The starting design is an 86-residue minibinder that lies against its target, a HIT domain-containing protein from Neisseriales, using mainly its fourth strand and second helix.

Target sequence: MNTKPCPICTAQDEDILLQTPKLRVIAVHNDSGSPAFCRVIWRKHIAEMTDLSAAERGELMEMVYKVEAAMRQVFRPAKINLASLGNVVPHLHWHIIARFENDASFPAPIWANPRPETRYDPAARLDGTA

Starting binder sequence: MIKVIEELLKYPEPGVEVKDKEEKNGKYYEYVARKDENGDLVLKVRYYDLSRPKPVKNVSMKVAKEDRKRLKEQLKLAEAILDFDD

This is the structural model for those sequences.
């Protein structure tokens, strides 16, 4: 463990939808951008998918697929976006994001610069994630 | 799983556990719900699916006290995740 705490390793007050010995699924409420946004987070502080064994990669991605299917069922979105990313926090996690044609940045990614006249504050309009 | 949480919420004191069982879609679920020391709802689920090579799975969920307004939606999402079968 390096000397600076990882925000994911030290996170408190998460809404954990499901937790197994190796990973957790959380509902994301304080990240502006989408009414329905989940993360699948690997428990150990490991940066990349290829740092995992094949069995571990399979287990992680199966959970990502389960979350996508569940979000499609519950929210009936126009599209699901899947993204790993992790440049700011290099602790392996996947973003699963329900997109709606009327969300603040559609069809652009939720973190893209919006067109000037179409930008909306997701928190003000959507009252957090659902 | 919503029923076991609703029953738990009838008890204000810490340390109460409520248990329930459910069979649906050929799968068997055992639930144990309680509040932890911070007042957060903790639900443990044992899941049995005899059609699979490893038929028993154990999972948990935790809902922070501050976010209970969305509890029903979160429980629906968690249940859908558990029920998904490819």
């Amino acid at each position: 463990m390096n000397t600076k705490p990882c925000p994911i390793c030290t996170a408190q007050d998460e809404d954990i939808l499901l937790q197994t010995p190796k990973l957790r699924v959380i509902a994301v409420h304080n990240d502006s951008g989408s009414p329905a946004f989940c993360r699948v987070i690997w428990r150990k502080h490991i940066a990349e998918m290829t740092d995992l064994s094949a069995a571990e990669r399979g287990e992680l991605m199966e959970m990502v697929y389960k979350v996508e299917a569940a979000m499609r069922q519950v929210f009936r979105p126009a599209k699901i976006n899947l993204a790993s990313l992790g440049n700011v926090v290099p602790h392996l996690h996947w973003h699963i994001i329900a997109r709606f044609e009327n969300d603040a940045s559609f069809p652009a990614p939720i973190w893209a610069n919006p067109r000037p006249e179409t930008r909306y504050d997701p928190a003000a309009r959507l009252d957090g994630t659902a | 799983m919503i029923k076991v949480i609703e029953e738990l919420l009838k008890y204000p004191e810490p340390g109460v556990e409520v248990k329930d069982k459910e069979e649906k879609n050929g799968k068997y679920y055992e639930y144990v719900a309680r509040k932890d020391e911070n007042g957060d709802l903790v639900l443990k689920v044992r899941y049995y699916d005899l059609s699979r090579p490893k038929p028993v799975k154990n999972v948990s969920m935790k809902v922070a006290k501050e976010d209970r307004k969305r509890l029903k939606e979160q429980l629906k999402l968690a249940e859908a995740i558990l029920d998904f079968d490819d």

The strand pairs with the target backbone at Ile16 and Gln19. The helix covers a hydrophobic target surface that includes Leu17, Leu18, Val67 and Ala70, and hydrogen bonds to target Asp15 and His29. Every structure and binding outcome described here is a computational prediction, not a measurement.

## Step 1: positions 61 and 84

The binder takes two substitutions: methionine 61, which rests on target Leu17, to tyrosine, and phenylalanine 84, which covers target Lys66 and Ala69, to glutamate. The variant ranks far worse than the starting design, which remains the current lead. No reliable binding mode emerges. Added bulk at 61 or a charge in a nonpolar contact at 84 could be responsible.

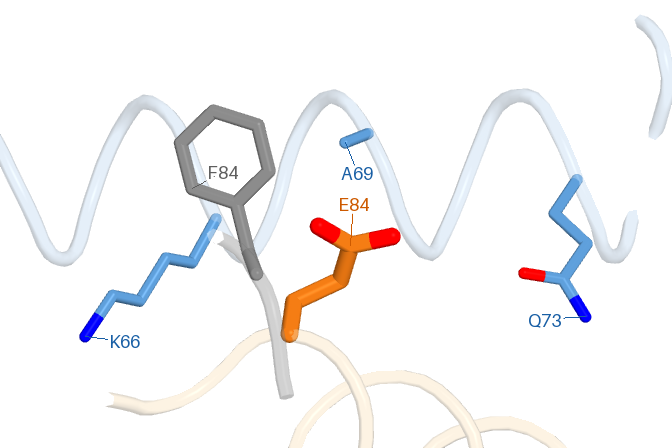
Phenylalanine 84 (gray) to glutamate (orange), with target Lys66, Ala69 and Gln73 in blue. Throughout, dashed lines are the polar contacts of just the one model drawn; the text goes by what most predictions agree on, which may be fewer bonds.

## Step 2: position 70

Arginine 70, which lies against target His29 and hydrogen bonds to it, is changed to lysine. The substitution is predicted to be neutral and is not kept. Lysine makes both contacts, suggesting that either long, basic side chain serves.

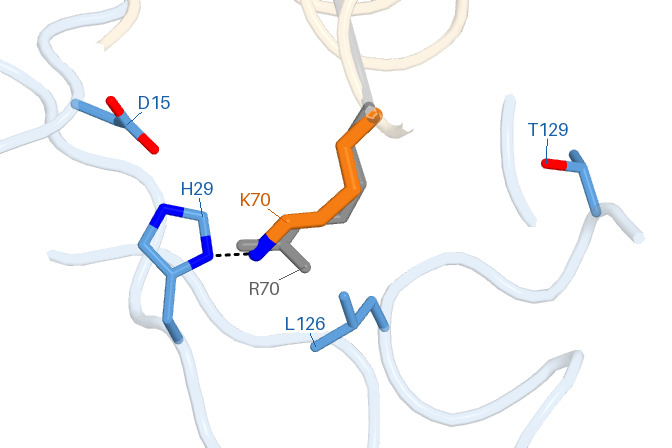
Arginine 70 to lysine, near target Asp15 and His29.

## Step 3: positions 67 and 84

Aspartate 67, which touches the like-charged target Asp15, becomes asparagine, and phenylalanine 84, on target Lys66 and Ala69, becomes leucine. The result is expected to be a much weaker binder and is set aside. Its placement is uncertain, so contacts cannot show which substitution is responsible.

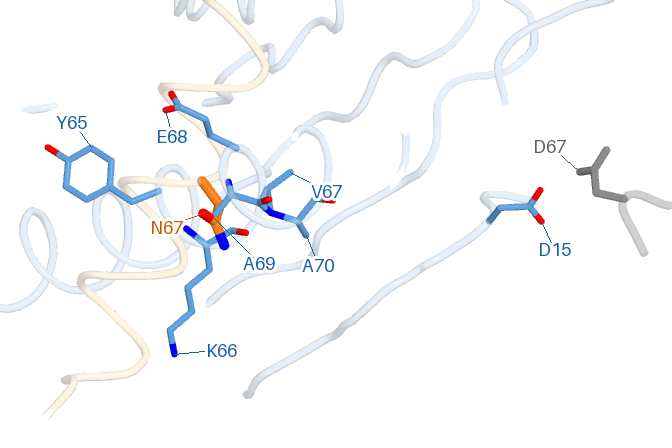
Aspartate 67 to asparagine, overlaid on the earlier pose, with target Asp15, Lys66 and Val67.

## Step 4: position 67

Aspartate 67 to asparagine is now made alone, removing the charge beside target Asp15. It comes out far behind in the prediction and is dropped. The complex is again unresolved, so this substitution could account for step 3. The contacts do not explain why relieving an apparent repulsion costs so much in this sequence.

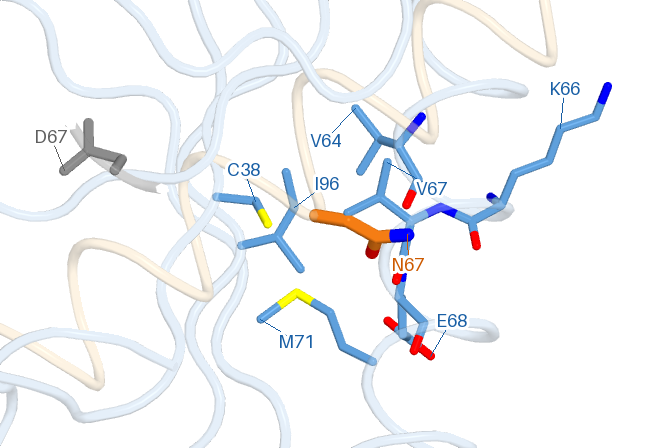
Aspartate 67 to asparagine, superposed on the earlier pose, with target Cys38, Val67 and Met71.

## Step 5: positions 62 and 84

Lysine 62, which touches target Ile16 and pairs with its backbone, is changed to tyrosine, as is phenylalanine 84, over target Lys66 and Ala69. The variant ranks about level with the current lead, which stands. Binder Tyr62 loses the packing but keeps the backbone bond, while Tyr84 covers the same residues as before. The side-chain contact at 62 may therefore matter little.

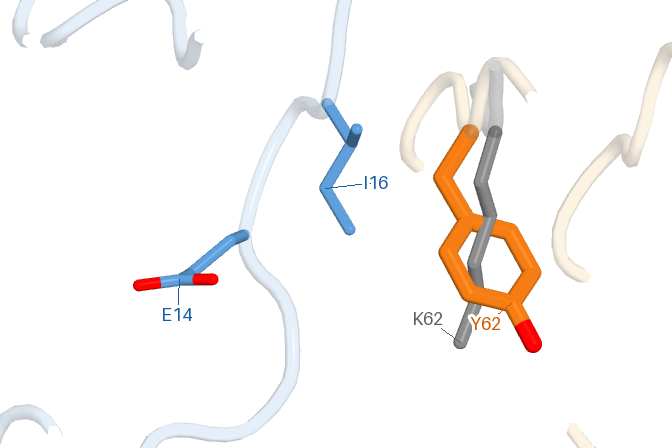
Lysine 62 to tyrosine, beside target Glu14 and Ile16.

## Step 6: positions 60 and 82

Serine 60, backbone-bonded to target Gln19, becomes asparagine, and leucine 82, against target Leu18, becomes aspartate. The pair is predicted to be strongly deleterious and is discarded. No dependable interface is modelled. A carboxylate facing a leucine is the likelier cause, although neither substitution is tested alone.

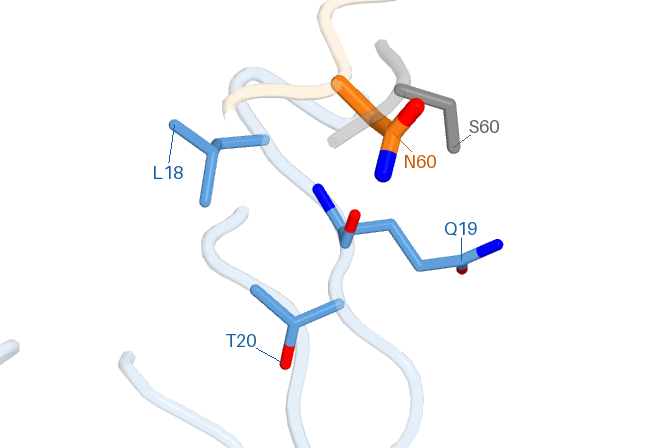
Serine 60 to asparagine, overlaid on the earlier pose, with target Leu18, Gln19 and Thr20.

## Step 7: positions 67 and 70

Aspartate 67 to asparagine, beside target Asp15, is combined with arginine 70 to lysine, at target His29. The combination ranks far worse and is not retained. The binder cannot be placed with confidence, and steps 2 and 4 point to the asparagine as the cause.

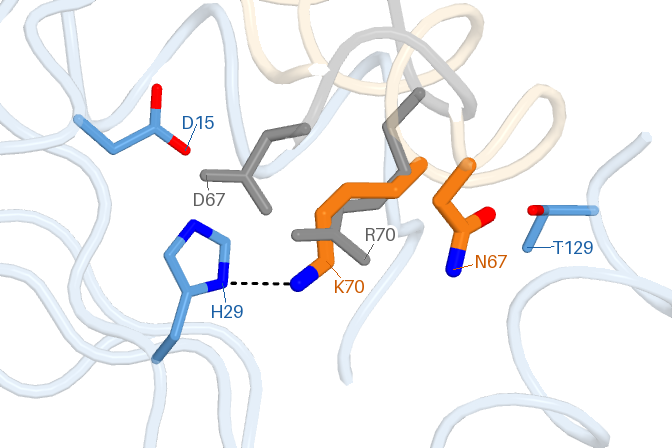
Arginine 70 to lysine and aspartate 67 to asparagine, with target Asp15 and His29.

## Step 8: positions 58 and 86

Asparagine 58, which grazes target Gln19, is changed to leucine, and aspartate 86, near the like-charged target Glu62, to arginine. Predicted binding is essentially unchanged, and the current lead stays. Binder Leu58 remains marginal and Arg86 finds no stable partner. The repulsion at 86 disappears, as does one between binder Lys57 and target Lys66, so these peripheral charges probably cost little.

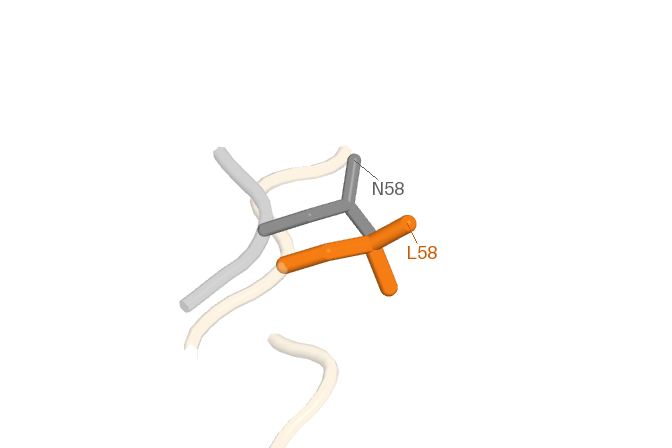
Asparagine 58 to leucine, with no target residue near enough to draw.

## Step 9: position 81

Isoleucine 81, seated on target Val67 and Ala70, is changed to phenylalanine. This variant is expected to be a far weaker binder and is rejected. The prediction settles on no clear pose. Plausibly, a rigid ring cannot fit the space that holds isoleucine and keeps the helix from seating.

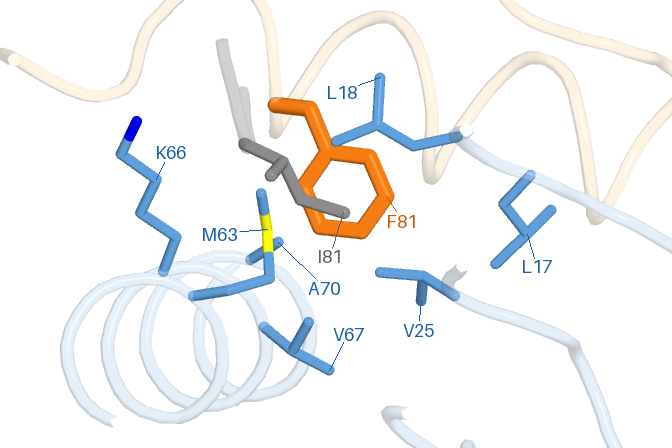
Isoleucine 81 to phenylalanine, among target Leu17, Leu18, Val67 and Ala70.

## Step 10: position 60

Serine 60 to valine alters the residue paired with the backbone of target Gln19. It comes out even in the prediction and is not adopted. The hydrogen bond persists, as is reasonable for a contact between main-chain atoms.

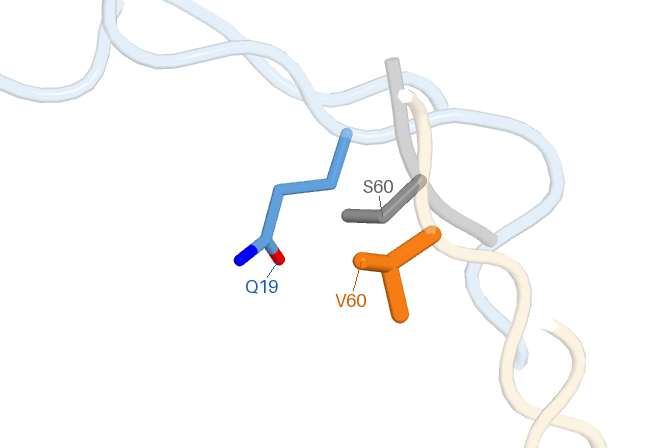
Serine 60 to valine, opposite target Gln19.

## Step 11: positions 57 and 60

Lysine 57, close to target Lys66, becomes arginine, and serine 60, paired with target Gln19, becomes histidine. Together they are predicted to be neutral, leaving the current lead in place. Binder Arg57 preserves the like-charge pairing and His60 the backbone bond, again suggesting that position 60 tolerates varied side chains.

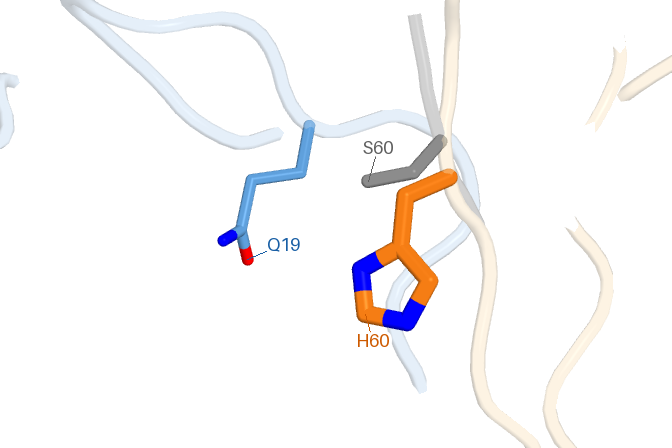
Serine 60 to histidine, opposite target Gln19.

## Step 12: position 84

Phenylalanine 84, lying on target Lys66 and Ala69, is changed to leucine alone. The variant ranks better and becomes the current lead. Binder Leu84 keeps both contacts and adds target Ala70, perhaps because the smaller hydrophobic side chain nestles more closely than a ring.

Neighbouring contacts shift too. Binder Asp85 gains a salt bridge to target Lys66 and binder Asp67 touches target His29, while binder Leu77 and Ile81 lose target Val74 and Ala70, respectively. In step 3, the asparagine at 67 apparently masks the benefit of this leucine.

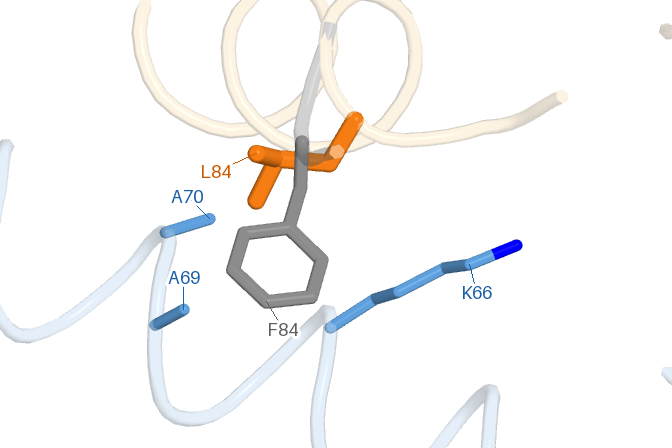
Phenylalanine 84 to leucine, against target Lys66, Ala69 and Ala70.

## Step 13: positions 78 and 85

Alanine 78, touching target Leu17, becomes serine, and aspartate 85, salt-bridged to target Lys66, becomes leucine. The pair comes out far ahead in the prediction, and both are carried forward. Binder Ser78 still touches target Leu17 and now hydrogen bonds to its backbone. Binder Leu85 meets target Leu18 and Met63, and binder Met61 also reaches Leu18. Covering nonpolar surface may be worth more than an exposed salt bridge, and the small hydroxyl may satisfy a sheltered backbone group, but their contributions cannot be separated.

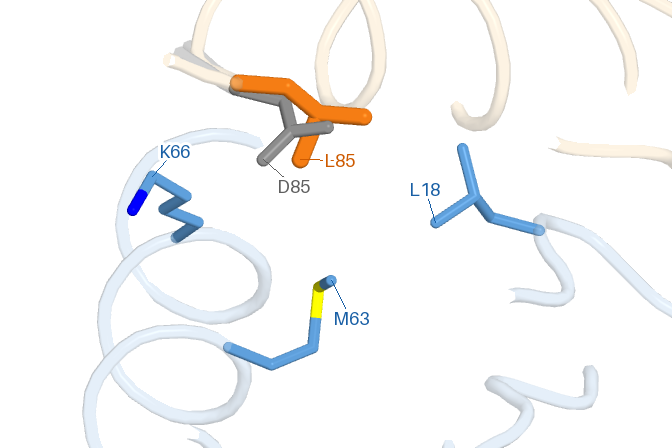
Aspartate 85 to leucine, with target Leu18, Met63 and Lys66.

## Step 14: positions 59 and 84

Valine 59, on target Leu18, and leucine 84, on target Lys66, Ala69 and Ala70, are each changed to glutamine. The effect is predicted to be severely deleterious, so neither is kept. No trustworthy complex results, probably because polar amides substitute poorly at one or both hydrophobic contacts.

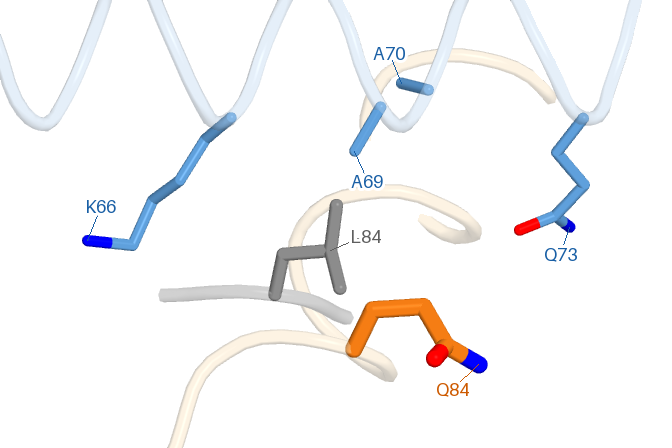
Leucine 84 to glutamine, overlaid on the earlier pose, with target Lys66, Ala69 and Ala70.

## Step 15: positions 61 and 67

Methionine 61, spanning target Leu17 and Leu18, becomes glutamine, and aspartate 67, near target Asp15, becomes threonine. The variant ranks far worse, and the current lead holds. Its binding mode is undetermined. Lost hydrophobic cover over the two leucines is a reasonable explanation, though position 67 is also sensitive.

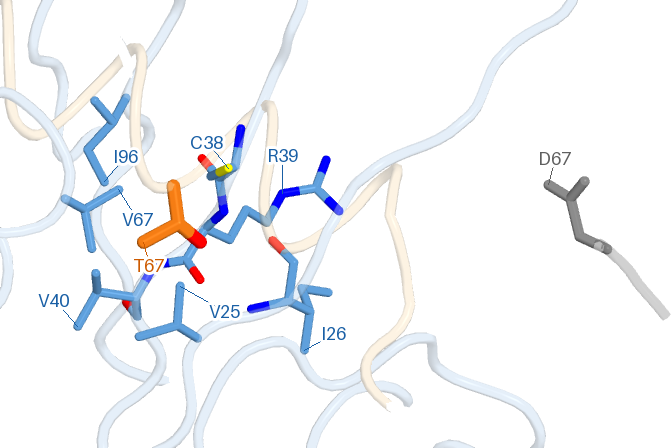
Aspartate 67 to threonine, superposed on the earlier pose, with target Val25, Cys38 and Val67.

## Step 16: positions 63 and 67

Valine 63, in slight contact with target Asp15, is changed to phenylalanine, and aspartate 67, near the same carboxylate, to asparagine. This design is expected to be a stronger binder and takes over as the current lead. Binder Asn67 lies against target Asp15 and hydrogen bonds to it, while Phe63 only brushes target Asp15, Ile16 and Leu17. Binder Ile81 gains contact with target Leu18.

Trading repulsion for a hydrogen bond makes chemical sense, yet the same asparagine fares badly in steps 3, 4 and 7. Its effect seems to depend on context, whether the accompanying phenylalanine or the substitutions kept since, and neither new residue can be credited alone.

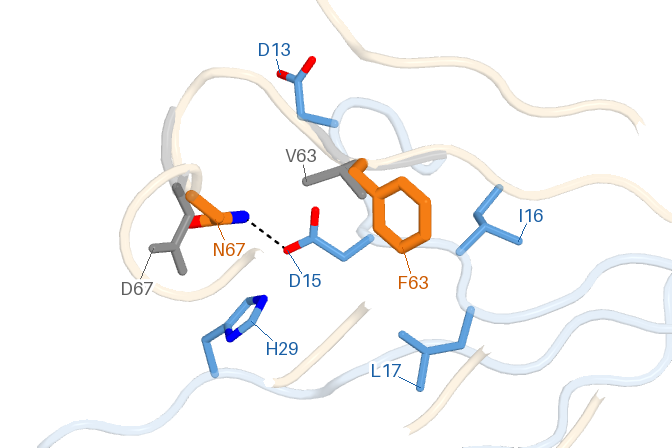
Aspartate 67 to asparagine and valine 63 to phenylalanine, with target Asp15, Ile16 and Leu17.

## Step 17: positions 61 and 62

Methionine 61, over target Leu17 and Leu18, becomes phenylalanine, and lysine 62, paired with target Ile16, becomes valine. The variant falls far behind in the prediction and is not kept. Both positions retain their contacts, but binder Glu73 loses a salt bridge to target Arg125, and binder Ile81 leaves target Val67. A ring at 61 may displace the helix, although a contribution from the valine cannot be excluded.

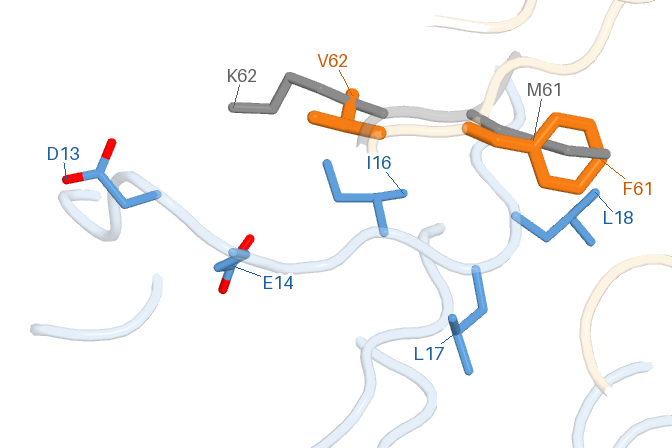
Lysine 62 to valine and methionine 61 to phenylalanine, with target Ile16, Leu17 and Leu18.

## What the target asks of a binder

The best design is that of step 16, which ranks far better than the start and has a confidently predicted interface. It carries Phe63, Asn67, Ser78, Leu84 and Leu85.

Final binder sequence: MIKVIEELLKYPEPGVEVKDKEEKNGKYYEYVARKDENGDLVLKVRYYDLSRPKPVKNVSMKFAKENRKRLKEQLKLSEAILDLLD

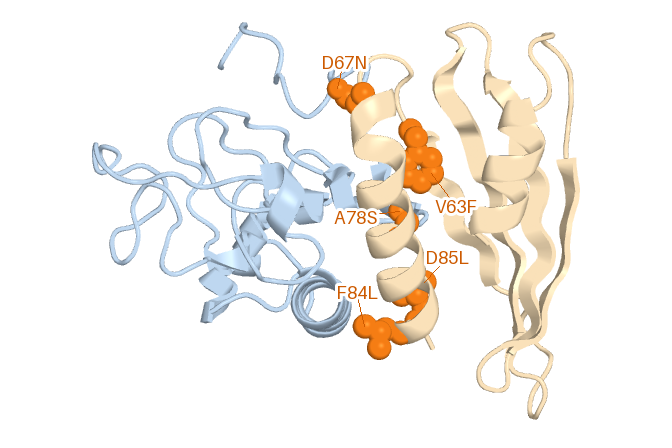
The final complex, with the target pale blue, the binder pale orange and side chains that differ from the start as orange spheres.

The predictions favor a strand paired to the target backbone through binder positions 60 and 62, beside a largely aliphatic core. Binder Val59 and Met61 cover target Leu17 and Leu18, while binder Leu77, Ile81, Leu84 and Leu85 extend that cover to the target helix bearing Met63, Val67 and Ala70. At 84, leucine is preferred to an aromatic ring.

Polar binder residues suit sites with a defined partner: Ser78 at the backbone of target Leu17, Gln74 at target Asp15 and His29, and Glu73 at target Arg125. Binder Asn67 is favored only alongside the other retained substitutions. Binder positions 57, 58, 60 and 86 accept some variation without predicted gain, and 70 takes either arginine or lysine.

The predictions disfavor phenylalanine at 81 and, on the less direct evidence of paired substitutions, replacing Met61 or placing polar or charged side chains at 59, 82 or 84.